Researcher: The target is ribonuclease P protein component 3 from Halorubrum lacusprofundi: MYEAVHAHPDGDATVARHAATAERYGYEGIVVRTREALDPASKSSEHADEATALRDEYGIDVVDAVEIDADNATSASGAVGNYRSDRTVVCVVGGDDGLNRFAVEEPRVDVLVRPMGGGDFNHVLAKAARDNGVHVEFDLGPLFRATGGKRVRALADLRKLREIVTYYDTPHVVSANPRSHLDLRAPREVVAAAEAVGFDAEWVREGLRAWGEIATRNRERRSEAFIEPGVRRGRYEEDG

The starting design is a 63-residue minibinder: SLRESEPEFIANLPAMPKEKLDELFERFYEVPKDLPEEEKKKRYLKIAREVGAESVLLDDIRQ

In silico complex, binder last:
């Protein structure tokens, strides 16, 4: 199971602090949402060594990513184009109708994060996300850290989102949306809190595993693209 | 298991019958999201009382 974290400068803890805490809590890896906090995997081996050094030190996976928080669909599209080749996981912040629609209709987007808010999420978007292989995020952060009417609204939104997503078998991720190592919870603690508010435990575990499954899939796709385009590896297999 | 520091209402929600919990959050969702926060809170409290939610949830909403 993986957790997707905000690290300095966007978050309140370093990647190293998140990795140490996540390992202690039994996570298999972290996805670093903050673009500036980790160099992309496509950099030279010396620049890519930061993630490798963290994996070696803490004994968990560390995934370079980006969370695109754009003003509109046009800006989001440009940012996806800029980051898709460099980042293992590409997330787009939703919460309005234009960004939600863009993200679920764009197969290069891995995760639509925080789709509930000012915008609607509905059956049309859930079908599009399913058809394009875009995962929909369930952000449990407000459950733990919001108060009063905001927590109630967030939970009502999450329960509605689950109804829509499960009806269409839309792929999903789950996160506590941690901004510091103090916001991290062990997988069993995330599952227990989600169960208490009416989510199925195994469905929540699937959502925690999905971050790592996306990362694995995208690393494999990158490896295949490197071998196939402009490389004649099949030909020296013919020689050998 | 839950952390001891988790919000008290989370720990107490499993005591509610599933049908009441489903009614509660379905009715909360129907509250228009563009209302002022104070008006939304009043509507959430009214719904919670009508469904028969425990005082722990009412106290959490009041925060």
């Amino acid at each position: 199971m993986y957790e997707a974290v905000h690290a300095h400068p966007d978050g309140d803890a370093t990647v190293a602090r998140h990795a140490a805490t996540a390992e202690r809590y039994g996570y298999e890896g972290i996805v670093v949402r903050t673009r500036e906090a980790l160099d992309p995997a496509s950099k030279s081996s010396e620049h890519a060594d930061e993630a490798t050094a963290l994996r070696d030190e803490y004994g968990i996976d560390v995934v370079d990513a980006v969370e695109i928080d754009a003003d509109n669909a046009t800006s989001a599209s440009g940012a996806v184009g800029n980051y898709r080749s460099d980042r293992t996981v590409v997330c787009v912040v939703g919460g309005d109708d234009g960004l939600n629609r863009f993200a679920v209709e764009e197969p290069r987007v891995d995760v639509l994060v925080r789709p509930m808010g000012g915008g609607d999420f509905n059956h049309v978007l859930a079908k599009a996300a399913r058809d394009n292989g875009v995962h929909v995020e369930f952000d449990l952060g407000p459950l733990f850290r919001a108060t009063g009417g905001k927590r109630v609204r967030a939970l009502a939104d999450l329960r509605k989102l689950r109804e829509i997503v499960t009806y269409y078998d839309t792929p999903h991720v789950v996160s506590a949306n941690p901004r510091s190592h103090l916001d991290l919870r062990a997988p069993r603690e995330v599952v227990a809190a989600a169960e208490a508010v009416g989510f199925d435990a195994e469905w929540v575990r699937e959502g925690l595993r999905a971050w790592g499954e996306i990362a694995t899939r995208n690393r494999e796709r990158r490896s295949e693209a490197f071998i196939e385009p402009g490389v004649r590896r099949g030909r020296y297999e013919e020689d050998g | 298991s839950l952390r001891e520091s988790e919000p008290e209402f989370i720990a107490n929600l499993p005591a509610m019958p599933k049908e009441k919990l489903d009614e509660l959050f379905e009715r909360f969702y129907e509250v228009p999201k563009d209302l002022p926060e104070e008006e939304k809170k009043k509507r959430y409290l009214k719904i919670a009382r009508e469904v028969g939610a425990e005082s722990v949830l009412l106290d959490d909403i009041r925060q």

Where do they meet?

Modeller: The site spans the target's helical surface from Leu143 to Lys160, a patch around Ala193, Ala196 and Val197, and loops containing Gly117 and Arg185. Every residue I number above 100 is the target's; the rest are the binder's. All structures and outcomes here are computed, with no experimental support.

Researcher: What does p.Leu13Ala do in the binder's first helix?

Modeller: Predicted affinity falls sharply against the parent, meaning the best design so far. Leu13 rests against target Val197, and the mutant has no reliable placement. Alanine is probably too short to fill that space.

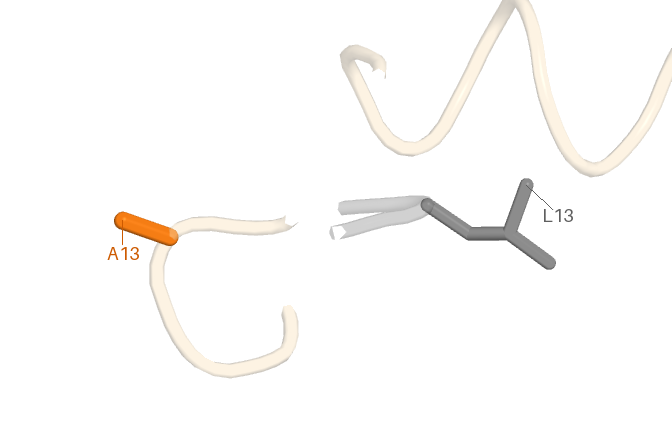
The p.Leu13Ala swap, old binder overlaid on the new pose, with the old side chain gray and the new orange; target residues, blue in close-ups, are too distant to appear. Throughout, dashed lines are the polar contacts of just the one model drawn; the description keeps to bonds found in a majority of the models.

Researcher: And p.Tyr29Arg, p.Lys33Leu and p.Tyr44Met together?

Modeller: This mutant scores far below the parent. Tyr29 in helix 2 normally lies across target Ala156, Asp157 and Lys160, loop residue Lys33 pairs with Asp120, and Tyr44 in helix 3 covers Gly149 and Val152. With all three replaced, no dependable pose emerges, and the blame cannot be divided.

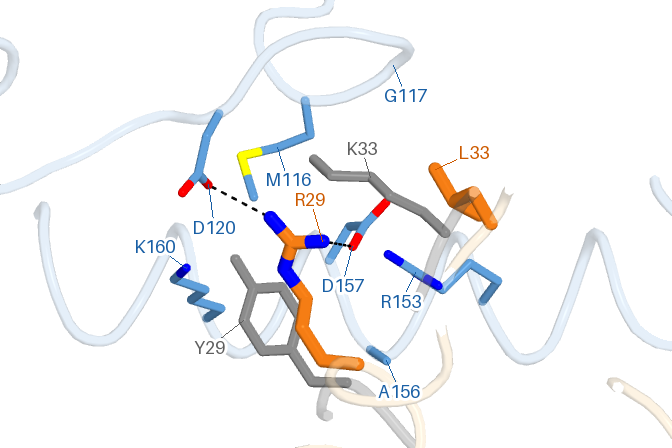
The p.Tyr29Arg and p.Lys33Leu swaps with target Asp120, Arg153, Ala156 and Lys160.

Researcher: What about p.Pro32Gly, p.Tyr44Met and p.Val51Ile?

Modeller: The modelled interaction gets much weaker. Met44 keeps target Val152 but loses Gly149, while Gly32 in the loop and Ile51 in helix 3 make no lasting contact. The backbone hydrogen bonds from Tyr29 and Val31 to target Arg153 disappear. Glycine may loosen the loop, though its effect isn't isolated.

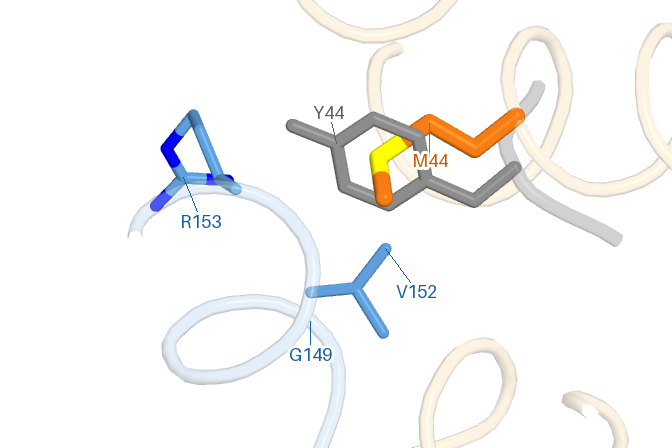
The p.Tyr44Met swap with target Gly149, Val152 and Arg153.

Researcher: How does p.Phe9Asp fare?

Modeller: Predicted affinity decreases steeply. Phe9, in helix 1, nestles against target Arg151 and Leu155, and the mutant cannot be placed with confidence. Despite the nearby arginine, this spot seems to favor nonpolar bulk over a small acid.

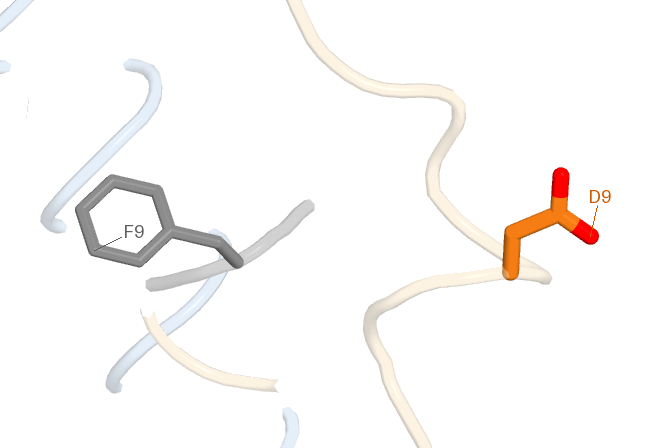
The p.Phe9Asp swap, old binder overlaid on the new pose, with no target residue near enough to draw.

Researcher: And p.Lys33Trp alone?

Modeller: It scores below the parent. Lysine hydrogen-bonds to the backbone of target Gly117 and Gly119 and forms a salt bridge with Asp120. Tryptophan merely leans on Gly118, so the lost polar contacts are a likely cause.

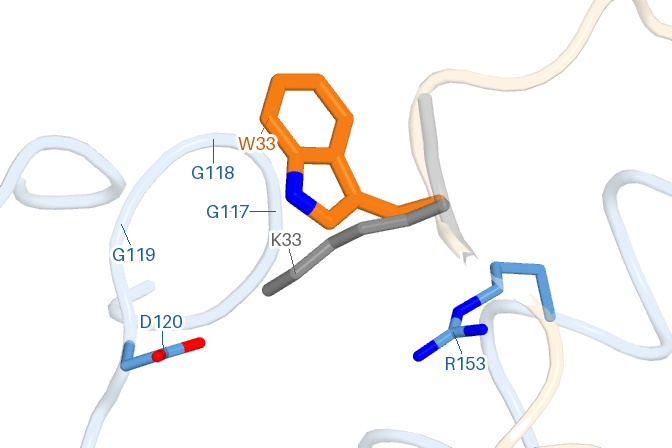
The p.Lys33Trp swap with target Gly117, Gly118, Gly119 and Asp120.

Researcher: What happens with p.Glu6Ala, p.Pro14Arg and p.Phe28Ile?

Modeller: Predicted affinity rises, and this mutant becomes the parent. In helix 1, Ala6 keeps target Phe144 while giving up a salt bridge to Arg185, and Arg14 adds a hydrogen bond to the Ala192 backbone. In helix 2, Phe28 meets only Val152, whereas Ile28 also reaches Arg153 and Ala156. The branched side chain may fit that helix better, but the swaps share the credit.

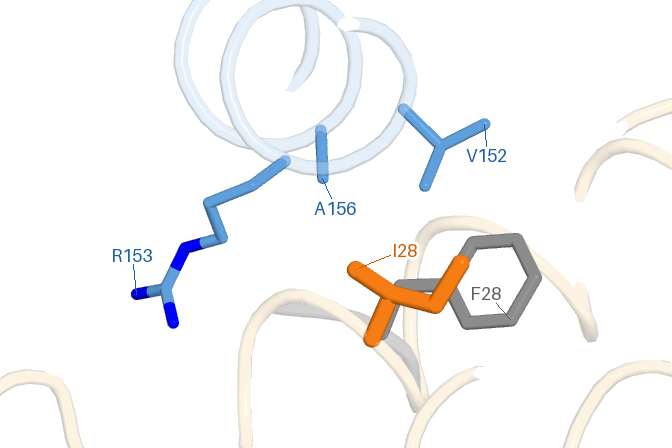
The p.Phe28Ile swap with target Val152, Arg153 and Ala156.

Researcher: Then p.Asp22Glu with p.Tyr29Trp, both in helix 2?

Modeller: Predicted affinity is essentially unchanged, so the parent stays. Trp29 reproduces tyrosine's contacts, suggesting that either aromatic ring can serve. Glu22 only grazes target Arg159, where aspartate forms a salt bridge.

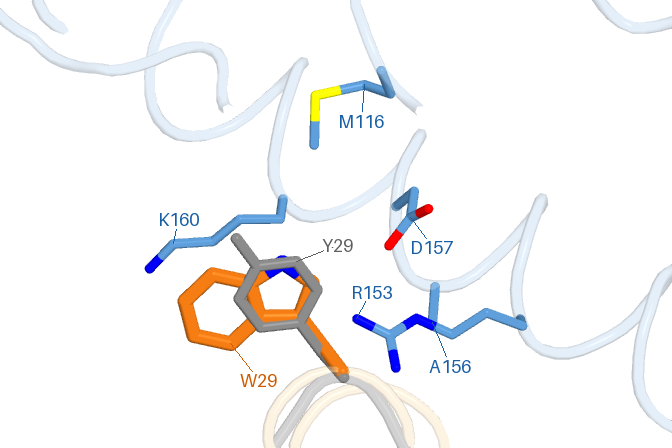
The p.Tyr29Trp swap with target Arg153, Ala156, Asp157 and Lys160.

Researcher: What if p.Tyr29Trp comes with p.Phe25Val and p.Tyr44Ser?

Modeller: The modelled interaction gets far weaker. Val25 in helix 2 loses target Val152, Ser44 loses Gly149 and hardly reaches Arg153, and Trp29 drops its backbone bond to Arg153. Since the previous mutant tolerates Trp29, shrinking the other two aromatics is the likelier cause.

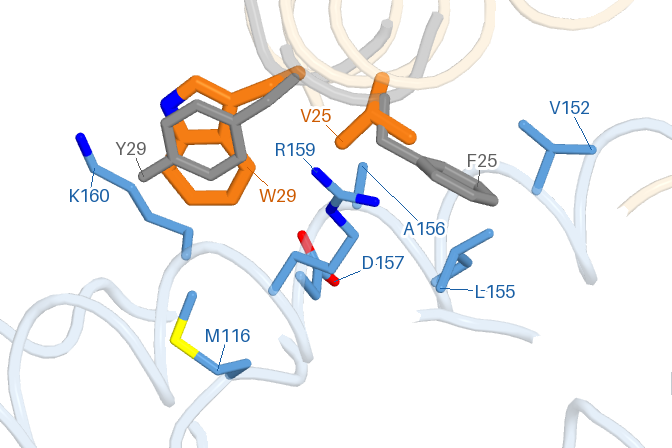
The p.Tyr29Trp and p.Phe25Val swaps with target Val152, Leu155, Ala156 and Lys160.

Researcher: How about p.Lys33His?

Modeller: It scores about level with the parent, which is retained. Histidine trades lysine's bonds to target Gly117 and Gly119 for hydrogen bonds to the Gly118 backbone, Arg153 and Asp157. One polar network apparently substitutes for another.

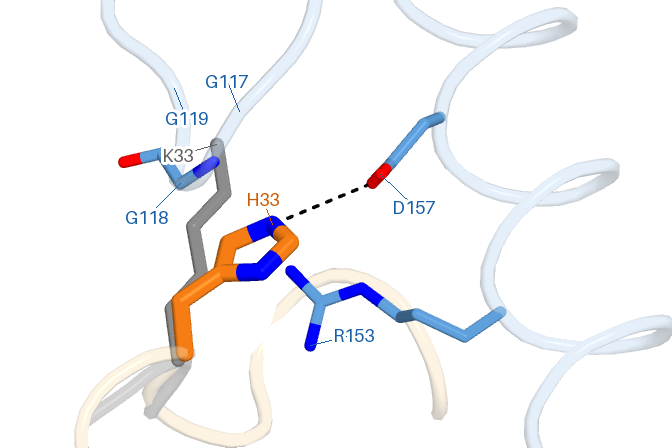
The p.Lys33His swap with target Gly117, Gly118, Arg153 and Asp157.

Researcher: And p.Arg14Trp, p.Asp22Trp and p.Pro32Asp?

Modeller: Predicted affinity falls. Trp14 lies against target Glu195 and Ala196 without arginine's bond to Ala192. Trp22 touches Arg159, Val197 and Gly198 but cannot form the salt bridge, and Asp32 finds no stable partner. The added bulk may not repay the lost polar contacts.

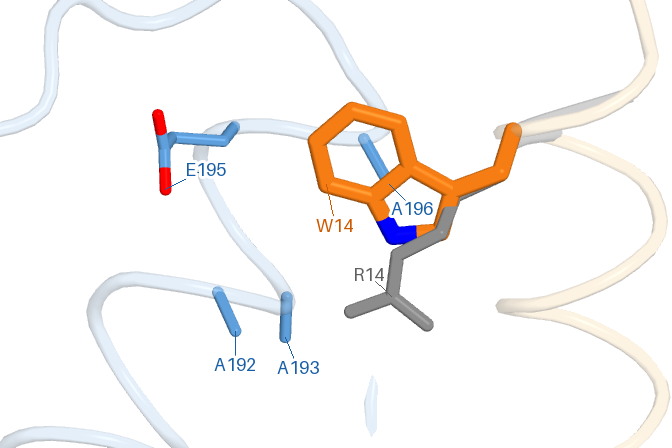
The p.Arg14Trp swap with target Ala192, Glu195 and Ala196.

Researcher: What comes of p.Leu13Tyr, p.Val31Gln and p.Leu57Trp?

Modeller: A large decrease in predicted affinity. Tyr13 exchanges target Ala196 for Leu155, which Phe9 loses, and Trp57 in helix 4 keeps Val152 but leaves Gly148. Gln31 preserves the backbone bond to Arg153. The larger rings may crowd the interface, though neither is examined alone.

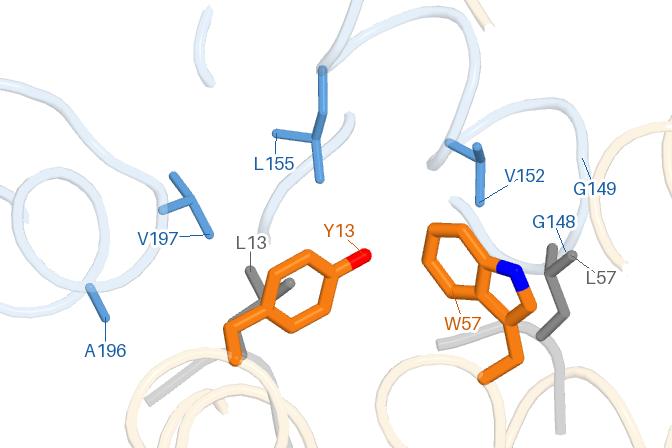
The p.Leu13Tyr and p.Leu57Trp swaps with target Gly148, Val152, Leu155 and Val197.

Researcher: And p.Ile10Met with p.Leu21Trp?

Modeller: The modelled interaction gets weaker. Met10 in helix 1 adds target Ala196, and Trp21 in helix 2 settles onto Ala196, Val197 and Gly198, which leucine only skims. Meanwhile Leu13 loses Ala196 and Arg14 loses its bond to Ala192, so the newcomers may displace their neighbors.

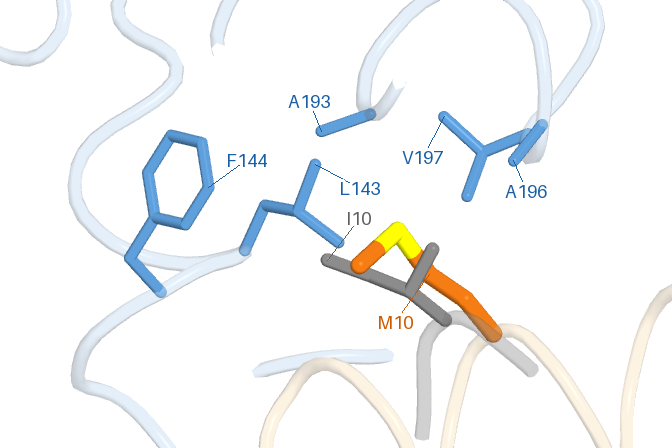
The p.Ile10Met swap with target Leu143, Ala193 and Ala196.

Researcher: What does p.Val56Leu do in helix 4?

Modeller: Predicted affinity increases slightly, and the swap is carried forward. Valine sits against target Val152 while leucine only brushes it, so the contacts don't explain the gain.

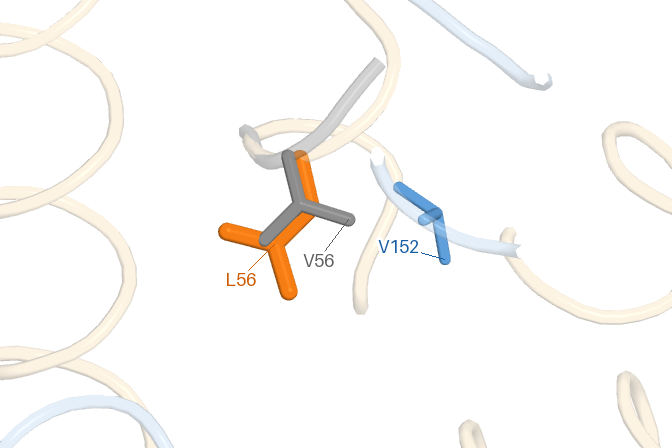
The p.Val56Leu swap with target Val152.

Researcher: How do p.Val31Tyr and p.Lys33Tyr fare in the loop?

Modeller: The pair scores below the parent. Tyr31 keeps the backbone bond to target Arg153. Tyr33 touches Gly117, Gly118 and Arg153 but lacks lysine's hydrogen bonds and Asp120 salt bridge. As with Trp33, surface contact seems a poor substitute, although Tyr31 could contribute.

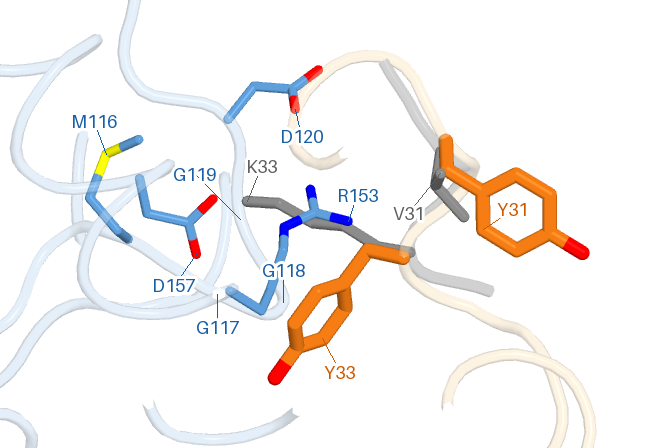
The p.Lys33Tyr and p.Val31Tyr swaps with target Gly117, Gly118, Asp120 and Arg153.

Researcher: And p.Pro7Asp with p.Leu24Phe?

Modeller: The modelled interaction gets stronger, and both swaps are kept. Pro7 has no consistent contact in the parent, whereas Asp7 links helix 1 to target Arg185 through a salt bridge. In helix 2, Phe24 presses against Val152, which leucine scarcely reaches. Charge pairing, fuller packing or both could be responsible.

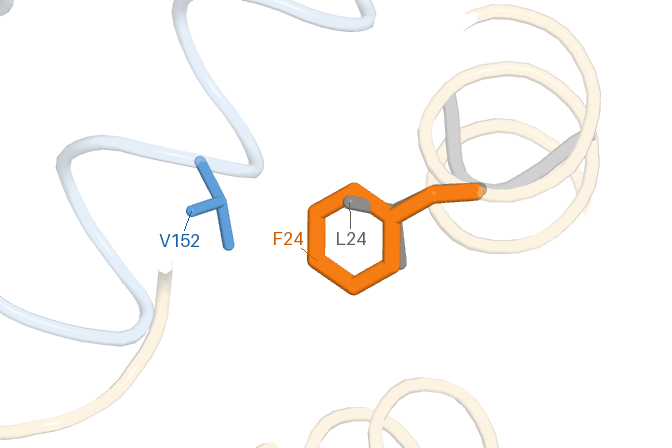
The p.Leu24Phe swap with target Val152.

Researcher: Which design is best overall?

Modeller: That one, carrying p.Glu6Ala, p.Pro7Asp, p.Pro14Arg, p.Leu24Phe, p.Phe28Ile and p.Val56Leu. It scores far above the start, with a confidently predicted interface. Its sequence is: SLRESADEFIANLRAMPKEKLDEFFERIYEVPKDLPEEEKKKRYLKIAREVGAESLLLDDIRQ

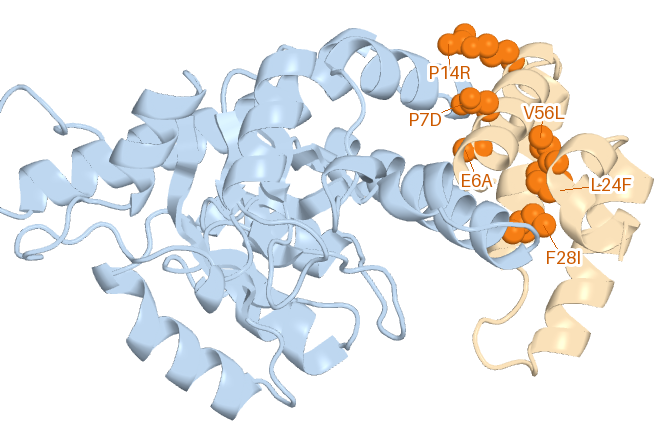
The final complex, target pale blue and binder pale orange, with side chains that differ from the start as orange spheres.

Researcher: What does this target want from a binder?

Modeller: The predictions favor a fitted nonpolar center: Phe9 against target Arg151 and Leu155, Ile10 against Phe144 and Ala193, and Leu13 against Ala196 and Val197. Single swaps support positions 9 and 13. Evidence from combined swaps favors Phe24, Phe25 and Ile28 around target Val152, with aromatic rings at 29 and 44.

Around that center, they favor polar partners: lysine or histidine at 33 for the target's glycine-rich loop, aspartates at 7 and 22 facing Arg185 and Arg159, and backbone bonds from 29 and 31 to Arg153. They disfavor shrinking Leu13, putting an acid at 9, and trading polar contacts for bulk. Larger side chains look risky wherever their neighbors already cover the target.